# Side-chain recognition between a minibinder and EUBELI_00985

The starting design was a 94-residue minibinder that laid two helices and a short strand against the UPF0291 protein EUBELI_00985 of Lachnospira eligens.

Target: MVTEKTLERINELYHKSKAEGLTDAELAEQKQLRADYVKAFRENLRGQLESIKIKNPDGSLIDVKARHDEKMKRLAEEQAEKGN

Starting design: SELEKRMKIIDELAKLFYETVEAFLDIIVSIEKLIKSLPKLKEEHGGDEIDGLIDAAINFLFSFLNAIAIFIKTARKIFKNLGAEELTKEEQNQ

Structure prediction before any mutation:
């Protein structure tokens, strides 16, 4: 999993690269850390998106994914009904 | 009623939020594919201009990730201002 320390190291390597350059080992580290960070960001965001609930003022819950799926289903039904 | 109007707005924003974040995820994947393809182009054609494109694409990607984080923070504030609350997995189990 990607941490705040990973982002700090990516930023350190970026600044070092602009000031004095990176060794071959540091360049390889930079590429791997960037790839790891982007992958972890993407996977974490997808997981949150698919599991997130929103609580209404009355205490009822919205399953965000379910609301989207319901909208897509309704749009498909409306398109089928709007034949010319 | 005013509560019913707010709940309708919350419902529509939830759908929009999901669609927007899905689009963001697709853009991340597209930028990753671009970044992976550029070194191959450099080997076939050469040139410092390709190095510049690689650097620009990476910088754009990380700027975009930061913008997504800001968008999510902003969306959470908007839901809260409407009287809604975003629940994490842990909160849902409580």

The binder's first helix covered target Leu45 and Leu49, and its acidic side chains paired with target Arg42, Arg46, Arg67 and Lys71. The second helix rested on target Tyr37, Val38 and Phe41, while the strand formed backbone hydrogen bonds with target Lys53 and Lys55.

All structures and binding outcomes here were computed, not measured. Each mutant was built from and compared with the working design, the best one up to that point.

## 1. D11A

D11A left the predicted stability of the complex about the same. Alanine gave up the first helix's salt bridge to target Arg67 and only grazed it and Ile62, suggesting that this bridge was dispensable.

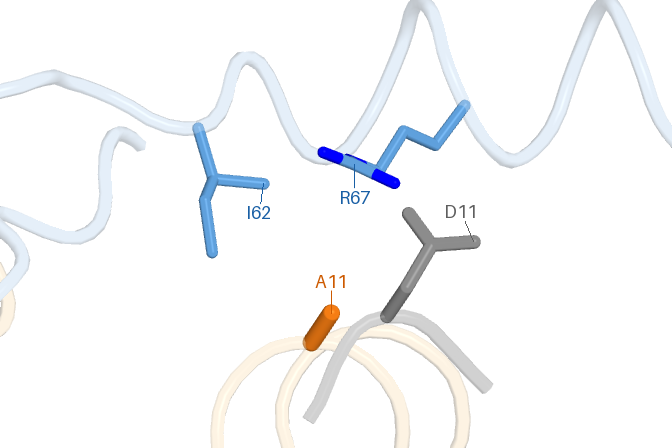
D11A beside target Ile62 and Arg67, with the old side chain gray, the new one orange and target residues blue. In every panel, a dashed line is a polar contact in that particular model; a bond that most other predictions lack is treated as absent in the text.

## 2. F62M+E85W

F62M+E85W was predicted neither to stabilize nor to destabilize the complex. On the second helix, methionine kept target Ile10, Arg34 and Tyr37 but lost Leu7 and Val38. Tryptophan preserved the strand's backbone bond to target Lys55, which needs no particular side chain.

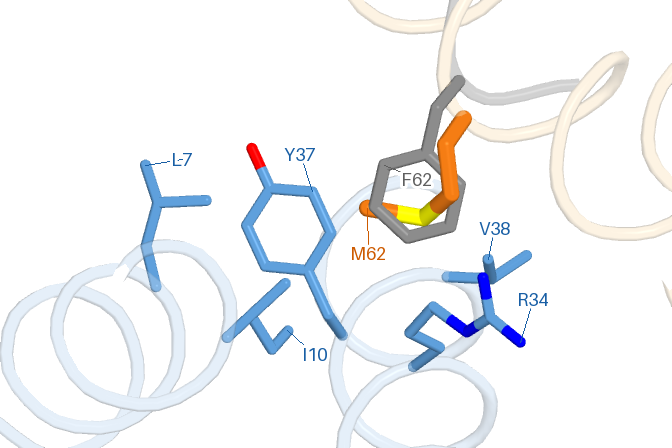
F62M among target Leu7, Ile10, Arg34, Tyr37 and Val38.

## 3. Y18E+F79L

With Y18E+F79L, predicted stability hardly moved. Binder Glu18 lost target Lys65 but hydrogen-bonded to His68 and paired with Lys71, while binder Glu19 lost its own bridge to that lysine. The smaller binder Leu79 scarcely reached target Ile54. Gains and losses may have cancelled.

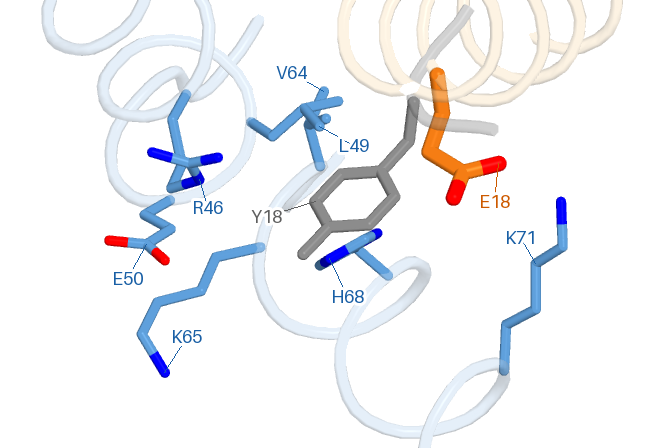
Y18E with target Leu49, Val64, Lys65, His68 and Lys71.

## 4. I10N+I58D+L87G

I10N+I58D+L87G was predicted to destabilize the complex. Binder Asn10 gained a hydrogen bond to target Asn56, and binder Asp58 a salt bridge to target Arg34, but glycine lost the strand's backbone bond to target Lys53. Flexible glycine plausibly loosened the strand, although no mutation was tested alone.

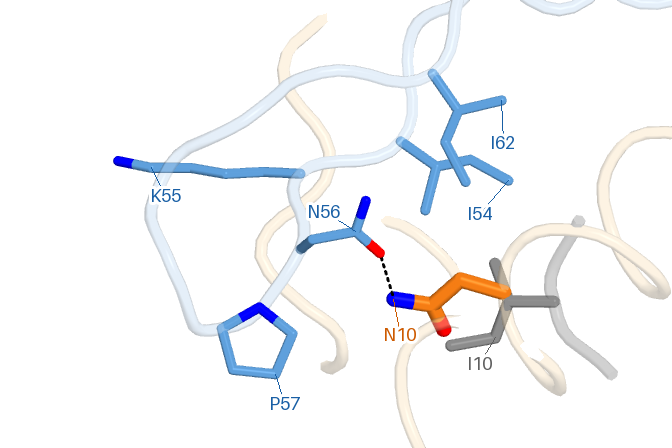
I10N near target Ile54, Asn56 and Pro57.

## 5. F79Y+E85Q

F79Y+E85Q was neutral in the prediction. Tyrosine rested against target Ile54 as phenylalanine had, and glutamine kept the backbone bond to target Lys55 while no longer packing against it.

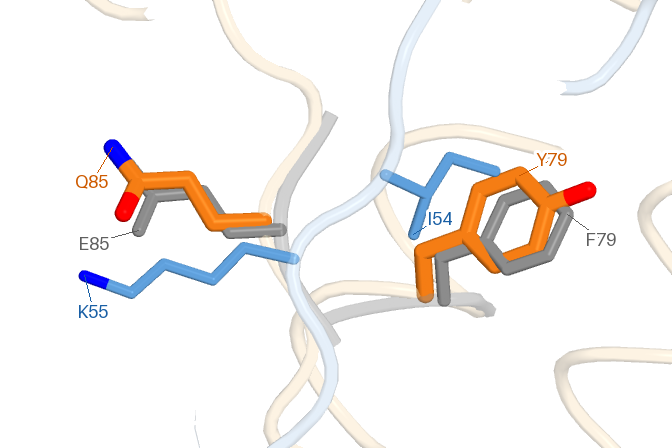
F79Y and E85Q beside target Ile54 and Lys55.

## 6. D11K+E32H+D55Q

D11K+E32H+D55Q was predicted to destabilize the complex severely. The binder could not be placed reliably, so its new contacts were unknown. Previously, binder Asp11 and Glu32 had paired with target Arg67 and Arg42, and binder Asp55 had lain near target Lys18. Removing these acids and adding a lysine probably suited the basic surface poorly.

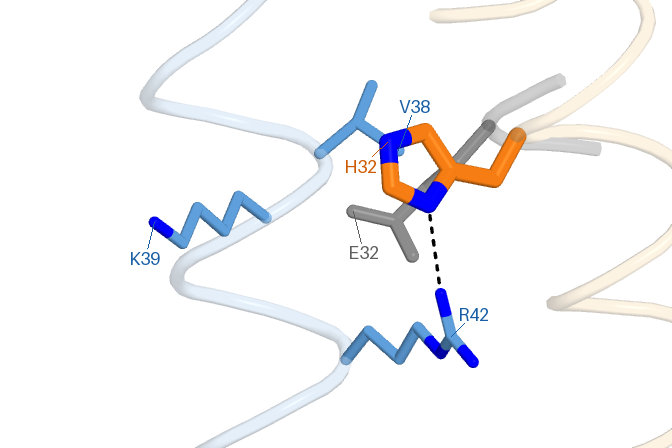
E32H near target Val38, Lys39 and Arg42, with the old binder superimposed on the new pose.

## 7. D11W

No real change in stability was predicted for D11W. Tryptophan traded the salt bridge for packing against target Ile62 and Arg67. The position thus tolerated both small and bulky side chains.

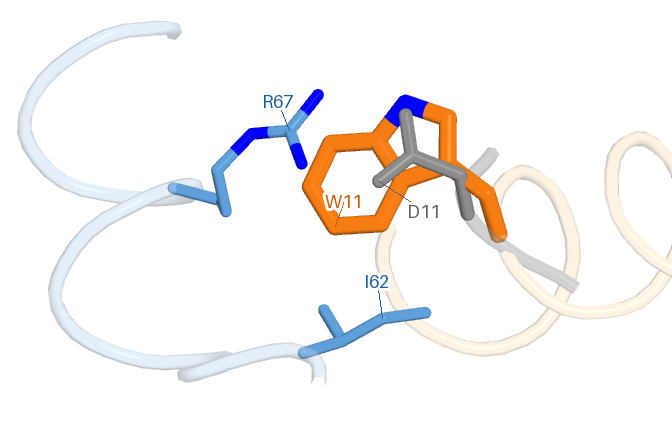
D11W beside target Ile62 and Arg67.

## 8. V29W

The V29W mutation was predicted to destabilize the complex. Valine had only brushed target Arg42, whereas tryptophan lay against it. Along the same helix, binder Tyr18, Glu19 and Ile28 lost interactions with target His68, Lys71 and Phe41, respectively, suggesting that the large ring shifted the helix.

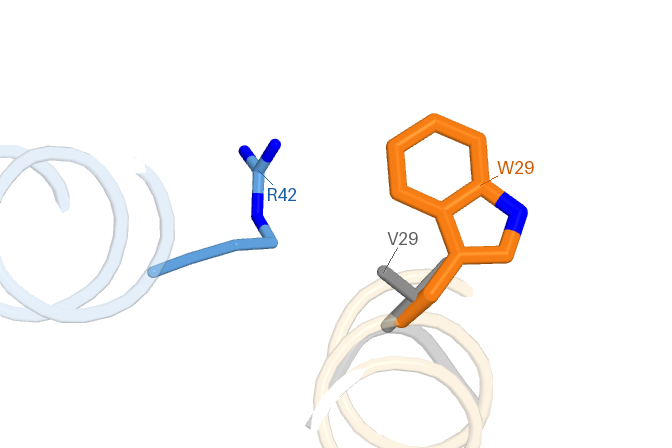
V29W next to target Arg42.

## 9. K15D

K15D was predicted to stabilize the complex, and this mutant became the working design. Lysine on the first helix had lain against the like-charged target Arg67. Aspartate instead formed salt bridges with target Arg67 and Lys71 and a hydrogen bond to His68, apparently turning repulsion into attraction.

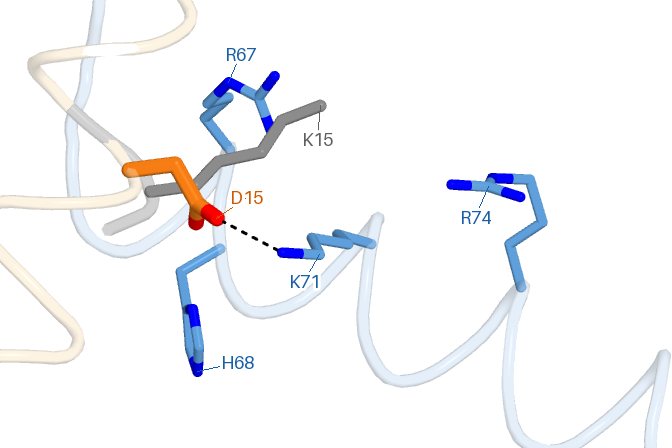
K15D with target Arg67, His68, Lys71 and Arg74.

## 10. F62M+L65F+A84D

Predicted stability held steady with F62M+L65F+A84D. Binder Met62 lost target Arg34 and Val38, while binder Phe65 covered target Tyr37, Val38 and Phe41 as leucine had. Asp84, in a binder loop, made no lasting contact. The hydrophobic patch seemed to accept different nonpolar shapes.

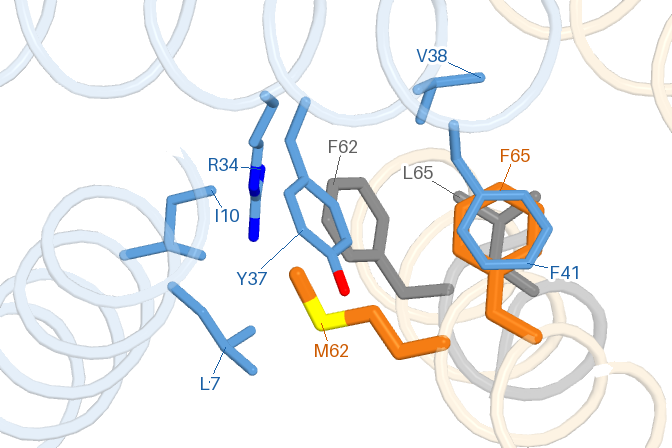
F62M and L65F among target Leu7, Ile10, Tyr37, Val38 and Phe41.

## 11. E19Y

A slight destabilization was predicted for E19Y. Tyrosine stayed against target His68 and reached Met72, but gave up the salt bridge to Lys71. The added packing apparently fell short of repaying that loss and those of neighboring contacts with target Arg67.

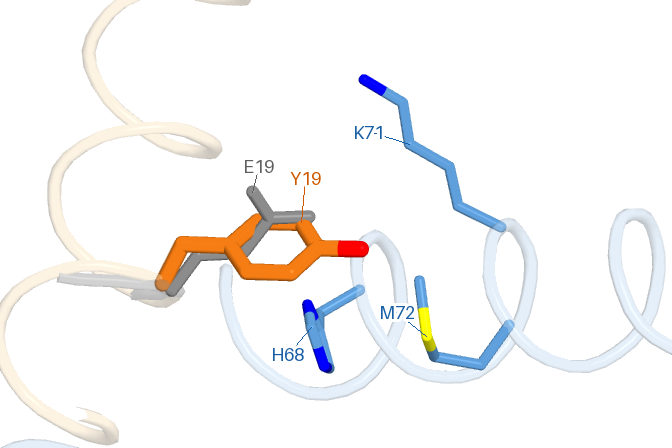
E19Y near target His68, Lys71 and Met72.

## 12. I58Y+A69K

I58Y+A69K was predicted to stabilize the complex, and both second-helix mutations were carried forward. Tyrosine took isoleucine's place against target Arg34, which gained a salt bridge to binder Asp55. Where alanine had hardly reached target Phe41, the longer lysine lay against it and hydrogen-bonded to target Tyr37. Either mutation, or both, could have supplied the gain.

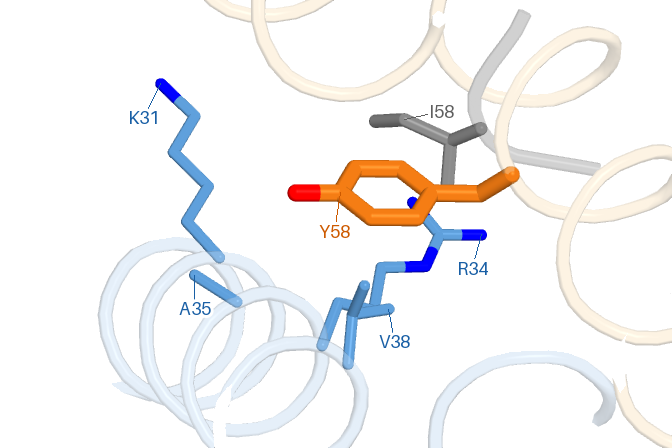
I58Y with target Lys31, Arg34, Ala35 and Val38.

## 13. P39E

P39E made no appreciable difference to predicted stability. Proline had no lasting contact, and glutamate only skimmed target Lys31, as expected for a position at the edge of the interface.

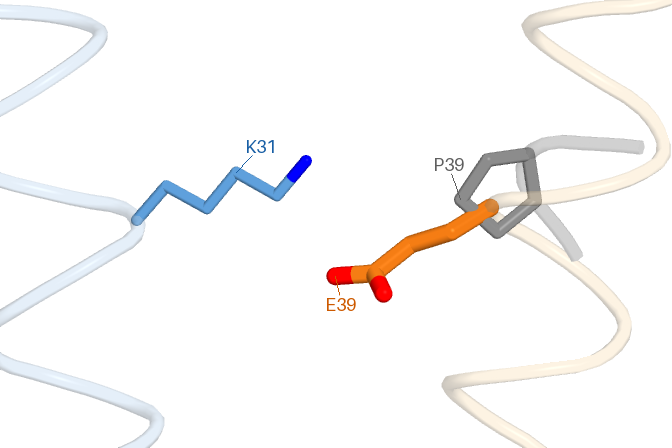
P39E near target Lys31.

## 14. K33E+E86I+L87E

The complex was predicted to be about as stable with K33E+E86I+L87E. Binder position 33 stayed out of contact, and isoleucine met target Ile52 as glutamate had. Binder Glu87 exchanged packing against target Leu61 for a salt bridge to Lys55. Unlike glycine, it retained the backbone bond to target Lys53.

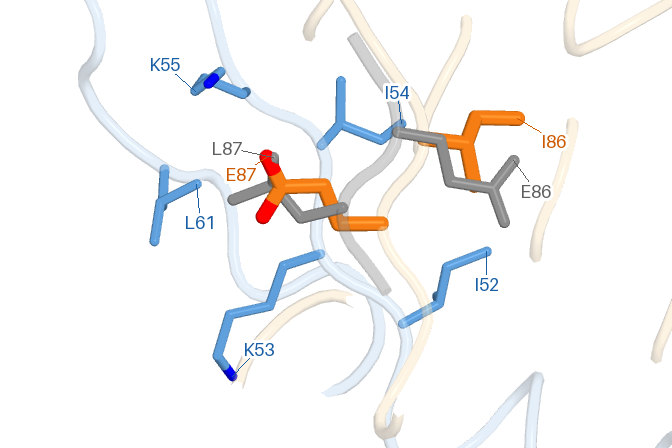
E86I and L87E along target Ile52, Lys53, Ile54, Lys55 and Leu61.

## 15. M7L+D15Y+F62Y

M7L+D15Y+F62Y was predicted to destabilize the complex slightly. Leucine kept methionine's contacts, but binder Tyr15 replaced the polar bonds to target His68 and Lys71 with packing. Binder Tyr62 lost target Leu7, Arg34 and Val38, perhaps because its hydroxyl fitted poorly. Either tyrosine could have been responsible.

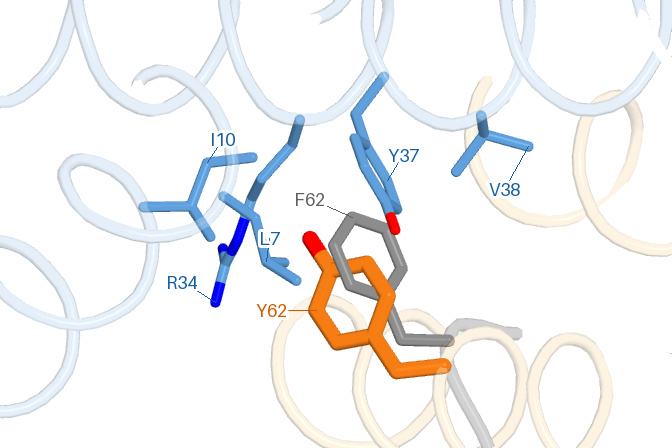
F62Y among target Leu7, Ile10, Arg34, Tyr37 and Val38.

## 16. M7Q+E86I

M7Q+E86I left predicted stability essentially unchanged. Glutamine hydrogen-bonded to target Asn56, possibly offsetting the loss of methionine's packing against Asn56 and Asp58. Isoleucine again maintained the contact with target Ile52.

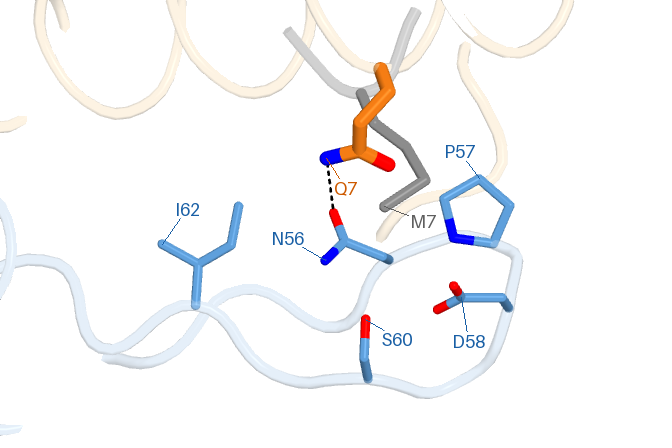
M7Q near target Asn56, Pro57 and Asp58.

## 17. P39E+I72W+E86M

P39E+I72W+E86M was predicted to stabilize the complex slightly, and all three mutations entered the working design. On the second helix, tryptophan covered target Leu45 and Gln48, where isoleucine had only grazed Leu45. Methionine extended the strand's packing from target Ile52 to Ile54. Since P39E alone had been neutral, these larger nonpolar side chains were the likelier contributors.

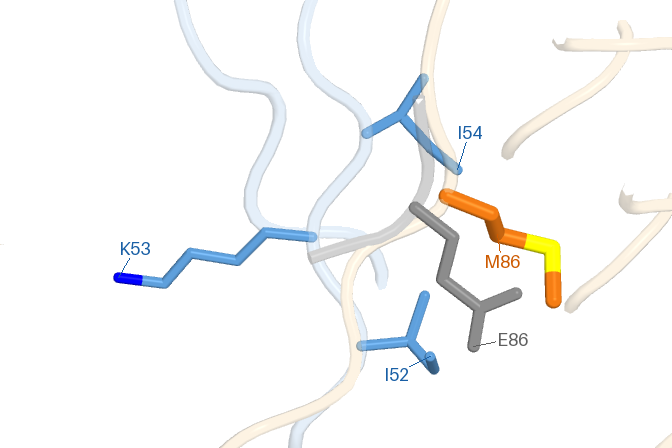
E86M beside target Ile52, Lys53 and Ile54.

## 18. D15N

D15N had little predicted effect on stability and was not kept. Asparagine lost the salt bridges to target Arg67 and Lys71 but retained the hydrogen bond to His68. The earlier gain from K15D may therefore have owed more to that bond, or to removing lysine, than to ion pairing.

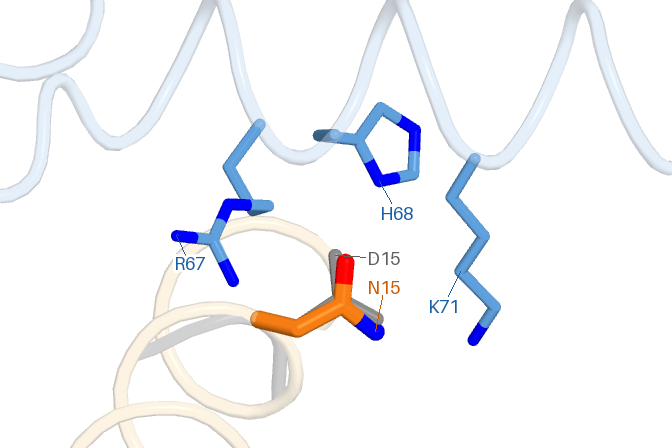
D15N with target Arg67, His68 and Lys71.

## The final design and what the target favors

The best design was mutant 17, which carried K15D+P39E+I58Y+A69K+I72W+E86M. It was predicted to form a far more stable complex than the starting design, with a confidently modelled interface.

Final design: SELEKRMKIIDELADLFYETVEAFLDIIVSIEKLIKSLEKLKEEHGGDEIDGLIDAAYNFLFSFLNAIKIFWKTARKIFKNLGAEMLTKEEQNQ

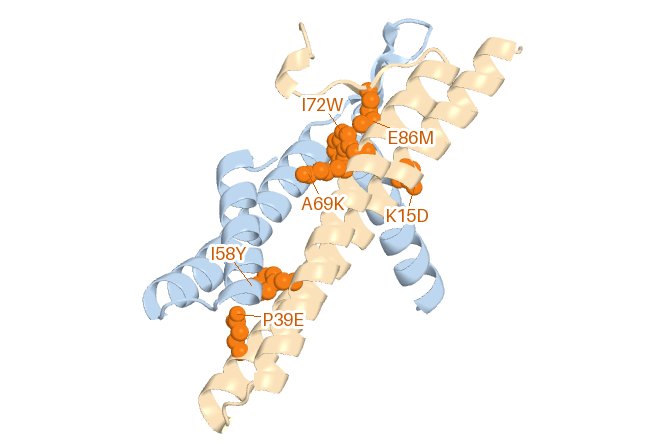
The final complex, with the target pale blue, the binder pale orange and side chains that differ from the start as orange spheres.

The predictions favor a nonpolar core, with binder Val21, Leu25, Ile28, Phe62, Leu65 and Ile68 covering the target helix from Tyr37 to Leu49. They also favor long or aromatic side chains around it, with Tyr58 and Lys69 supported as a pair, and Trp72 and Met86 more weakly as part of another combination.

Opposite the target's arginines and lysines, the predictions favor a broadly acidic surface, supplied by binder Glu19, Glu22, Glu32 and Asp55. Binder position 15 suits a small hydrogen-bonding residue, aspartate or asparagine, whereas position 11 is permissive. The binder strand at positions 85 to 87 accepts varied side chains that preserve its backbone pairing with target Lys53 and Lys55.

The predictions argue against lysine at binder position 15, tryptophan at 29 and, mildly, tyrosine at 19. Combined mutants also caution against glycine at 87, tyrosines at 15 and 62 together, and above all the removal of several target-facing acids at once.